Shaping a minibinder against CheW

The target is the chemotaxis protein CheW from Nocardioides. Its site runs across strands bearing V33, I40, L43, I50, T52 and V84, bordered by loops around L35 and G48 and a helix containing V137.

Target sequence: MSQYCTFALDGHVFGVPVSSVQEVLRSQDLTVVPLAPDEIAGLLNLRGQIVTMLELRARLGLPPREPDAPSVNVVVKSPDGSAVSLVVDEIGDVLAPSRDAFEAPPDTVPASIRSLVTRVCKLDTHLMLLLDTERAVTSEGMS

Starting binder: SALWEIFNIFKAAQKYAEKGDQKKHYEFLLKEIRQMKKQYANDPKIMKNLDAIEKMLEEELKKFDQ

The binder has 66 residues and meets the site with three helices. All structures and outcomes here are computed predictions, not measurements. Each round mutates the working design, meaning the best binder so far, and is judged against it. Mutations are always in the binder, and their contact partners belong to the target.

1. Q: Could Q14W cost the binder some of its grip on the target? A: No, the predicted grip stays about as before. In helix 1, glutamine hydrogen-bonds to target Q49 and the backbone of I50 and A83. Tryptophan trades those bonds for contact with Q49 and V51 and a bond to the G81 backbone, while binder K11 gains a salt bridge to target D80. Gains and losses seem to cancel, and Q14 stays.

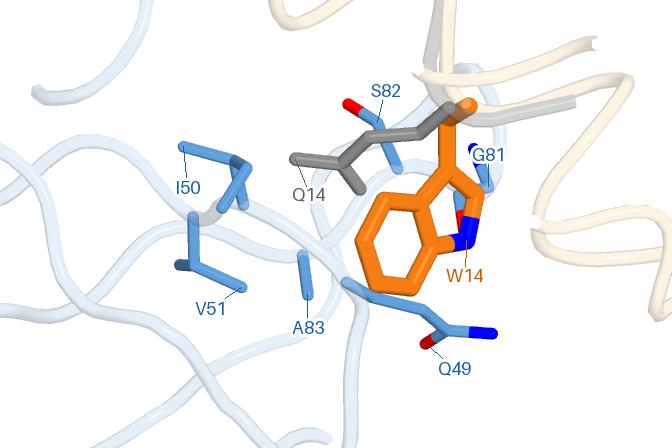
Q14W beside target Q49, I50, V51, G81 and A83, with the old side chain gray, the new one orange and target residues blue. These views use one predicted model apiece and draw its polar contacts as dashes; some don't hold up in repeat predictions, and the text doesn't count them.

2. Q: Is A52L better, worse or the same as the working design? A: About the same, by prediction. This helix 3 alanine only grazes target V33, and leucine finds no lasting partner, so its extra bulk appears to go unused. We keep A52.

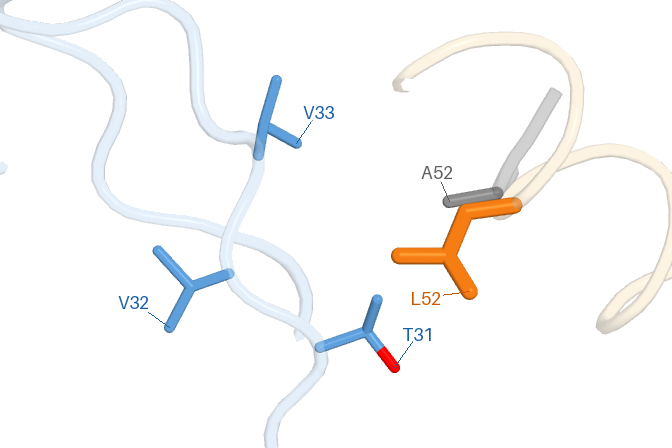
A52L near target T31, V32 and V33.

3. Q: Is binding diminished by Q22M with N49H? A: No, predicted binding is enhanced. In helix 2, methionine stays against target G48 but gives up glutamine's backbone hydrogen bond. In helix 3, histidine keeps asparagine's contact with target L35 and its bond to the A36 backbone, and also rests against A36. Broader loop coverage may help, though neither mutation can be credited alone. Both enter the working design.

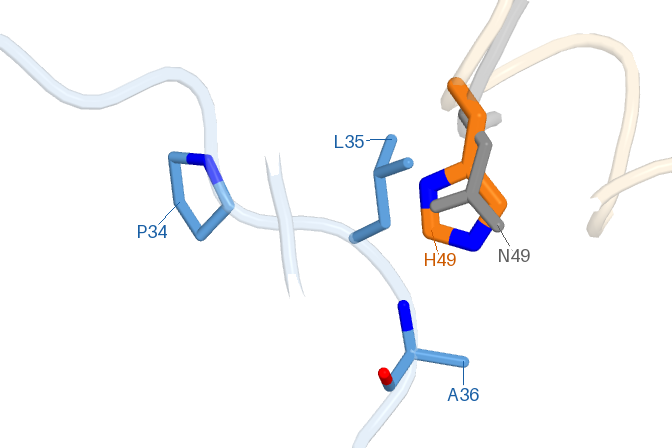
N49H beside target P34, L35 and A36.

4. Q: Is K11Q with E18N a neutral change? A: No, it is predicted to be beneficial. Both sit in helix 1. Lysine lies against target S82, which glutamine merely brushes. At position 18, asparagine turns a faint contact into a hydrogen bond with the target G81 backbone. That bond is a plausible source of the gain, but is not tested alone. Both carry forward.

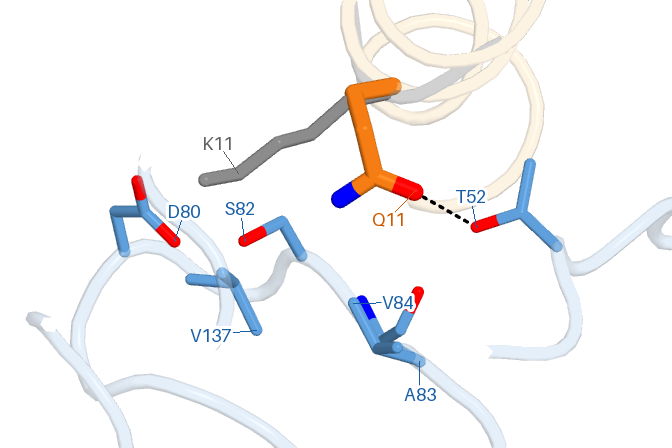
K11Q near target T52, S82, A83 and V84.

5. Q: Could F7V weaken the binder's hold? A: Yes, the predicted hold weakens greatly, and no reliable complex emerges. From helix 1, phenylalanine covers target I40, T52, V84 and V137. Valine is much smaller and, in this design, presumably leaves too much of that largely nonpolar patch unfilled. F7 stays.

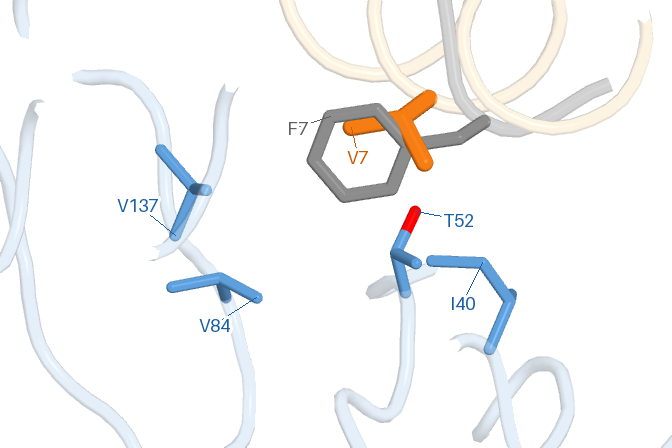
F7V facing target I40, T52, V84 and V137.

6. Q: Does N8L with H25D come out better, worse or the same? A: Far worse in the prediction, with no trustworthy placement on the target. N8 in helix 1 just reaches target M142, and H25 in helix 2 skims G48, Q49 and I50. Aspartate could put an unwelcome charge near backbone carbonyls, but this pair cannot tell us which mutation matters. Neither is kept.

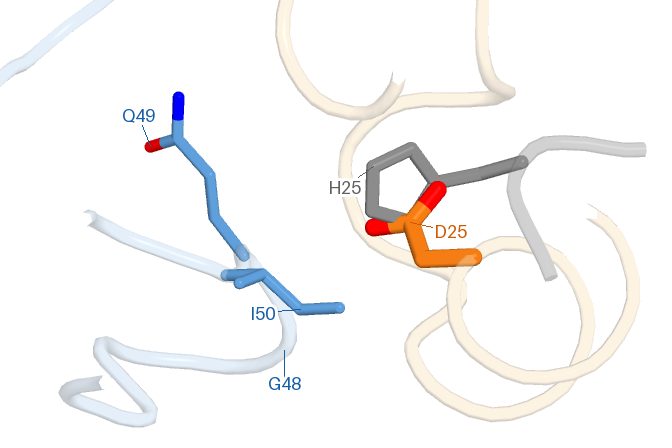
H25D near target G48, Q49 and I50.

7. Q: Is binding reduced by W4S with L29V? A: Yes, predicted binding is greatly reduced. The helix 1 tryptophan hydrogen-bonds to target E39 and lies against I40, L54, V137 and S139, whereas serine only grazes S139 and M142. Binder L3 loses its hold on L35 and I40 too. In helix 2, valine drops leucine's faint contact with I50. Losing the large ring is the likelier cause, and both mutations are discarded.

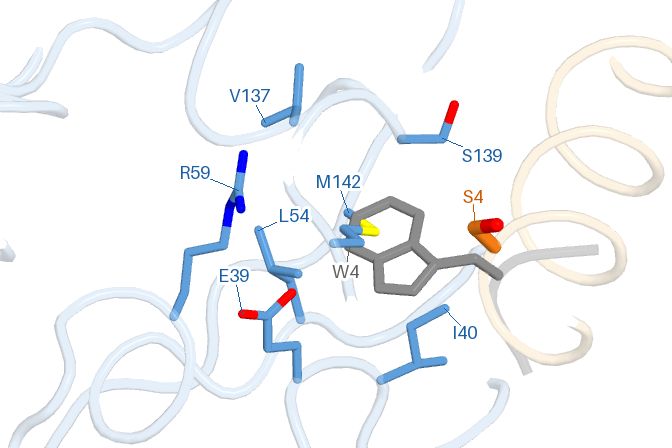
W4S among target E39, I40, L54, V137 and S139.

8. Q: Is I53D neutral for binding? A: No, it is predicted to be severely detrimental, and the binder finds no dependable position. This helix 3 isoleucine rests on target L43. Aspartate would press a charge against that nonpolar side chain, probably losing its surrounding water with nothing in return. I53 remains.

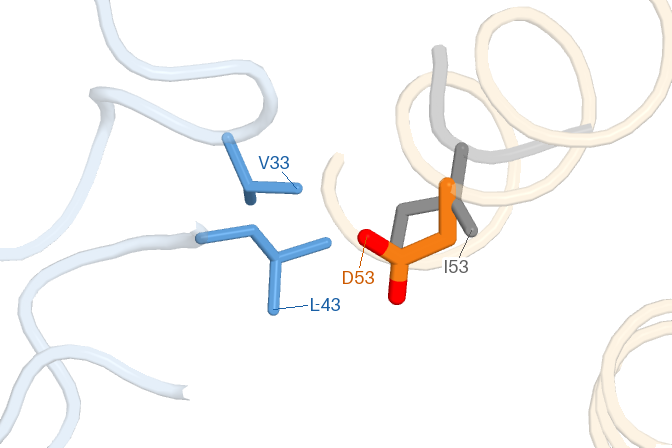
I53D facing target V33 and L43.

9. Q: Could N8L alone cost the binder some grip? A: Yes, the modelled grip loosens. Leucine settles against target M142, which asparagine hardly reaches, so the contacts do not explain the decline. The loss is smaller than in round 6, suggesting that H25D adds harm there. We keep N8.

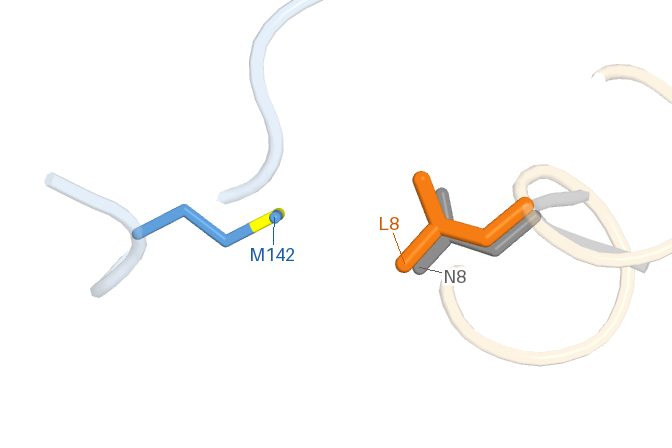
N8L beside target M142.

10. Q: Is Q11K with A13G better, worse or the same? A: Better, by prediction. The restored lysine regains its contact with target S82, while neither alanine nor glycine at helix 1 position 13 has a steady partner. The lysine may be responsible, which would point to E18N as the useful half of round 4, but an indirect effect of glycine is possible. Both are adopted.

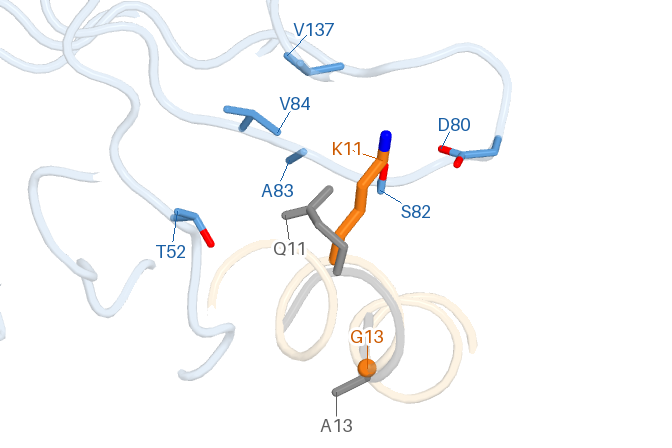
Q11K and A13G, with target D80, S82, A83, V84 and V137.

11. Q: Is binding diminished in the M56F variant? A: Yes, predicted binding is diminished. Methionine in helix 3 lies against target V33 and I50, and phenylalanine keeps both and adds V32. More contact need not mean a better fit: perhaps the rigid ring adapts less well than the flexible chain. M56 stays.

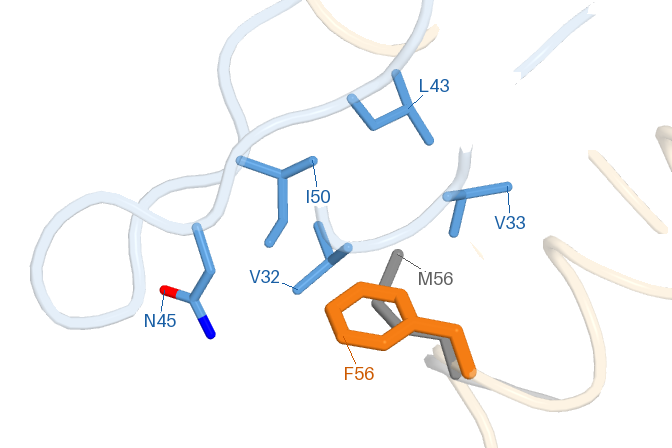
M56F beside target V32, V33 and I50.

12. Q: Is L29A a neutral change? A: No, the prediction is that it helps. Leucine by now rests against target I50, and alanine gives up that contact, while binder K11 gains a salt bridge to target D80. A smaller side chain may let the helices settle differently, though the contacts leave the cause uncertain. A29 joins the working design.

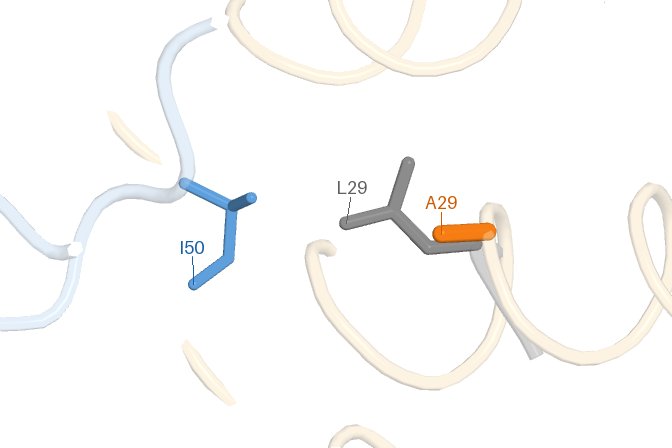
L29A near target I50.

13. Q: Could I53E loosen the binder's hold? A: Yes, the predicted hold loosens drastically, leaving no credible complex. Isoleucine here touches target V33 and L43. Glutamate is longer than the aspartate of round 8 but carries the same charge, so both results suggest that this nonpolar patch resists an acidic group. I53 is retained.

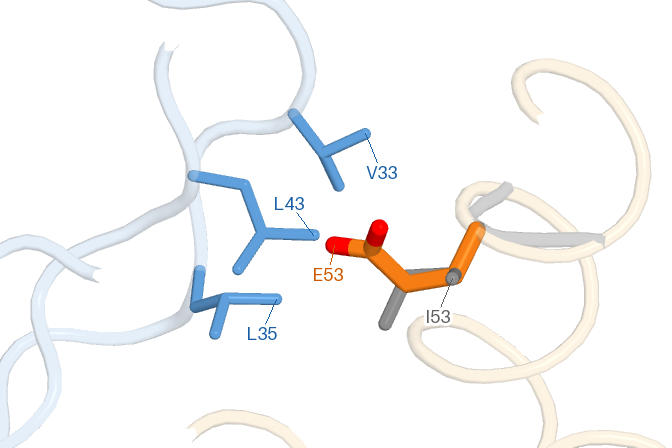
I53E near target V33, L35 and L43, with the variant laid onto the earlier design's pose.

14. Q: On the present working design, is F7V better, worse or the same? A: Better, the prediction says. Valine keeps target I40 and T52 but releases V84 and V137. Binder K11 takes over there, lying against V84 and hydrogen-bonding to the V137 backbone, though its D80 salt bridge goes, as does binder Q14's bond to target Q49.

Why the reversal from round 5? That design has Q11, A13 and L29, where this one has K11, G13 and A29. The long lysine plausibly fills space that phenylalanine vacates, although the other differences could contribute. V7 carries forward.

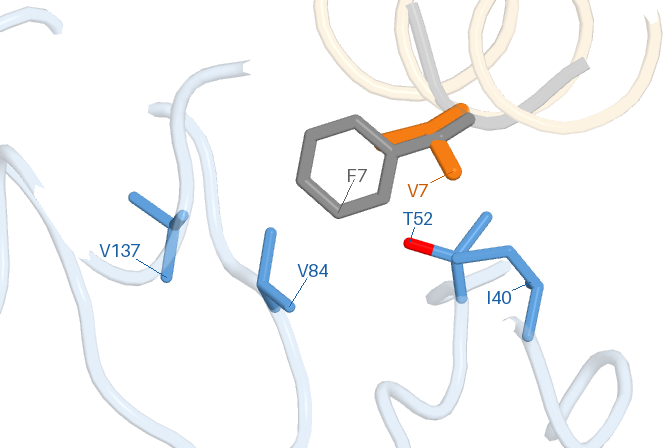
F7V in the current design, facing target I40, T52, V84 and V137.

15. Q: Is binding diminished by Q14H? A: No, it is predicted to be enhanced. Histidine preserves glutamine's contacts with target Q49, S82 and A83 and its hydrogen bonds to the I50 and A83 backbone, and adds V51. Tryptophan in round 1 also reaches V51 but sacrifices those bonds, so a compact polar ring seems to offer both advantages. H14 is kept.

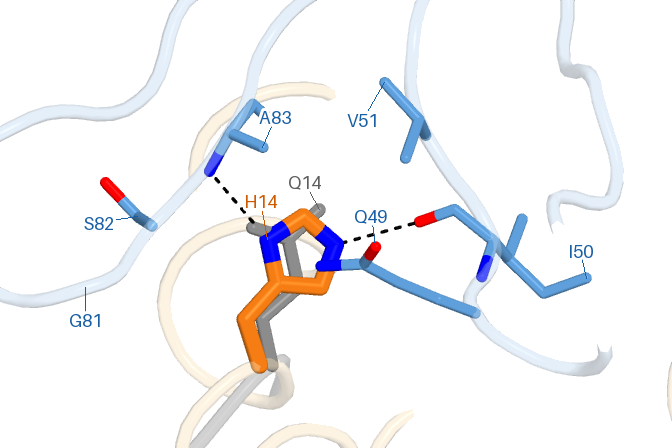
Q14H among target Q49, I50, V51, S82 and A83.

16. Q: Is W4Y with K11N neutral? A: No, it is strongly detrimental in the prediction. Tyrosine retains target V137 and T138 but loses tryptophan's contacts with I40, L54, R59 and S139. Asparagine keeps S82 and bonds to the A83 backbone, but gives up V84 and the V137 bond. Binder H14 also loses V51. Either shorter side chain could be responsible, and neither is adopted.

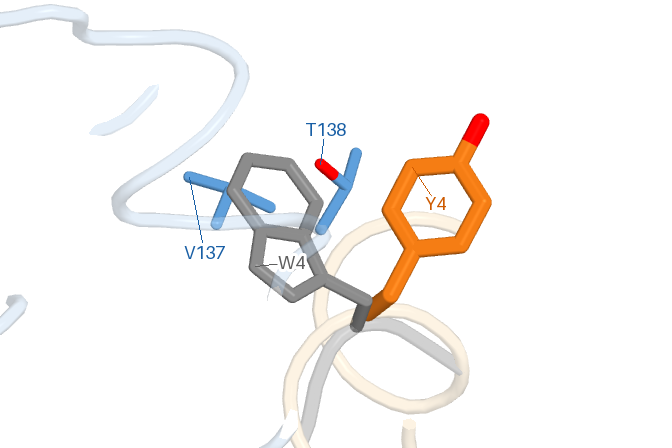
W4Y beside target V137 and T138, with the old binder laid onto the new pose.

17. Q: Could L3M cost the binder some grip? A: No, the computed grip is about unchanged. Near the start of helix 1, methionine keeps leucine's contacts with target E39 and I40 and adds A36, while binder W4 loses I40. This looks like an even exchange, and L3 stays.

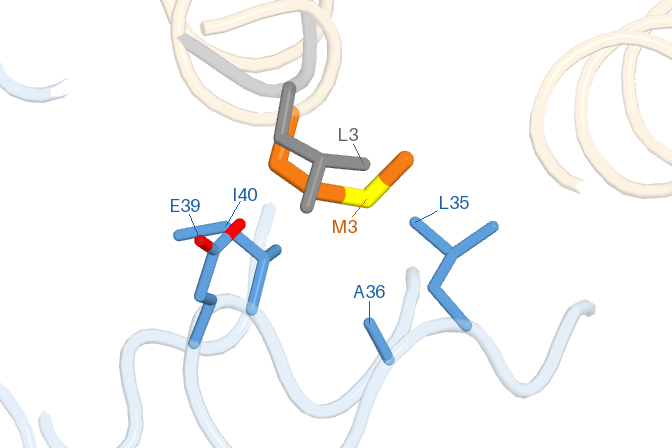
L3M near target L35, A36, E39 and I40.

18. Q: Is F10Y with I53A better, worse or the same? A: Far worse by prediction, with no convincing bound arrangement. F10 in helix 1 covers target L43, I50 and T52, and I53 meets L35 and L43. Tyrosine may bury an unpaired hydroxyl and alanine may leave a gap, but we cannot separate their effects. Both are dropped.

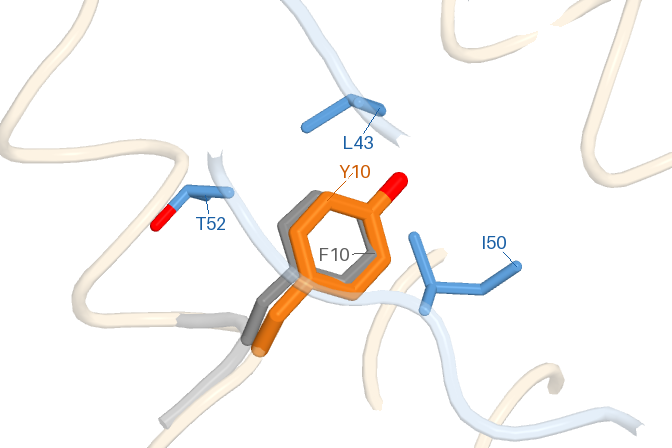
F10Y near target L43, I50 and T52, with the variant laid onto the earlier design's pose.

19. Q: Is binding diminished in the S1N variant? A: No, predicted binding is about the same. At the binder's amino terminus, serine only brushes target E39, while asparagine hydrogen-bonds to it. A bond at a presumably exposed, mobile end may gain little over bonds to water. S1 remains.

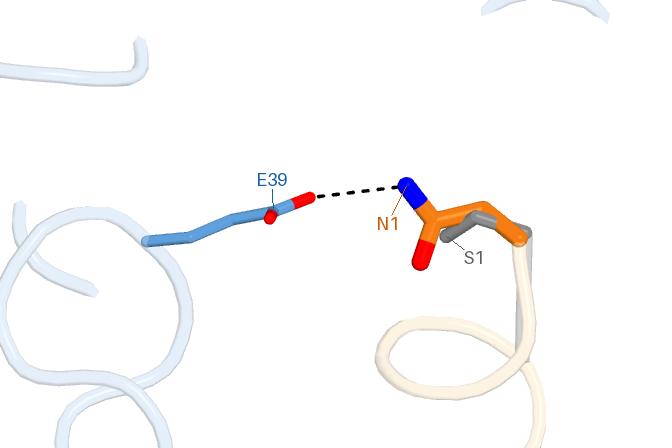
S1N beside target E39.

The best design is the one from round 15, carrying F7V, A13G, Q14H, E18N, Q22M, L29A and N49H. It is predicted to bind far better than the start, with a confidently modelled interface.

Final binder: SALWEIVNIFKAGHKYANKGDMKKHYEFALKEIRQMKKQYANDPKIMKHLDAIEKMLEEELKKFDQ

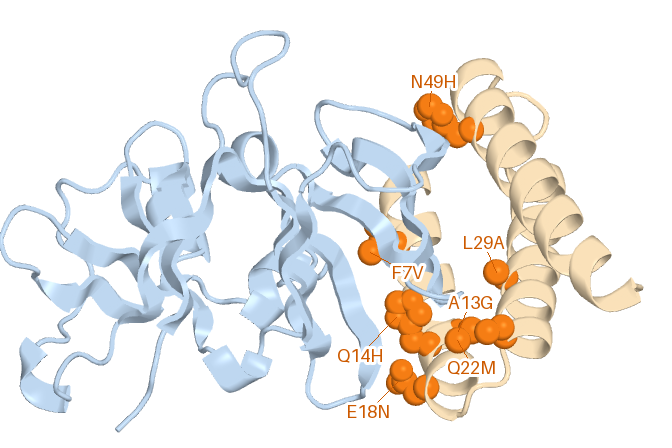
The whole final complex, with the target pale blue, the binder pale orange and side chains that differ from the start as orange spheres.

So what does this target want? The predictions favor nonpolar cover for its strands: binder W4 across target I40, L54 and V137, F10 over L43 and I50, I53 against L35 and L43, and a flexible M56 over V33 and I50. Position 3 accepts leucine or methionine. A small V7 is favored in the design with K11, G13 and A29, where the lysine reaches target V84 and V137.

Around that core, the predictions favor polar side chains that bond to the target's backbone: binder H14 to I50 and A83, N18 to G81, H25 to I50 and Y26 to G48. Binder M22 and H49, adopted together, cover the target's G48 and L35 loops.

They disfavor acidic residues at binder position 53, phenylalanine at 56 and leucine at 8. Shrinking W4, adding a hydroxyl to F10 and making position 25 acidic also look risky, though each is tested only alongside another mutation. Avoid judging a mutation by added contacts alone, or apart from the residues around it.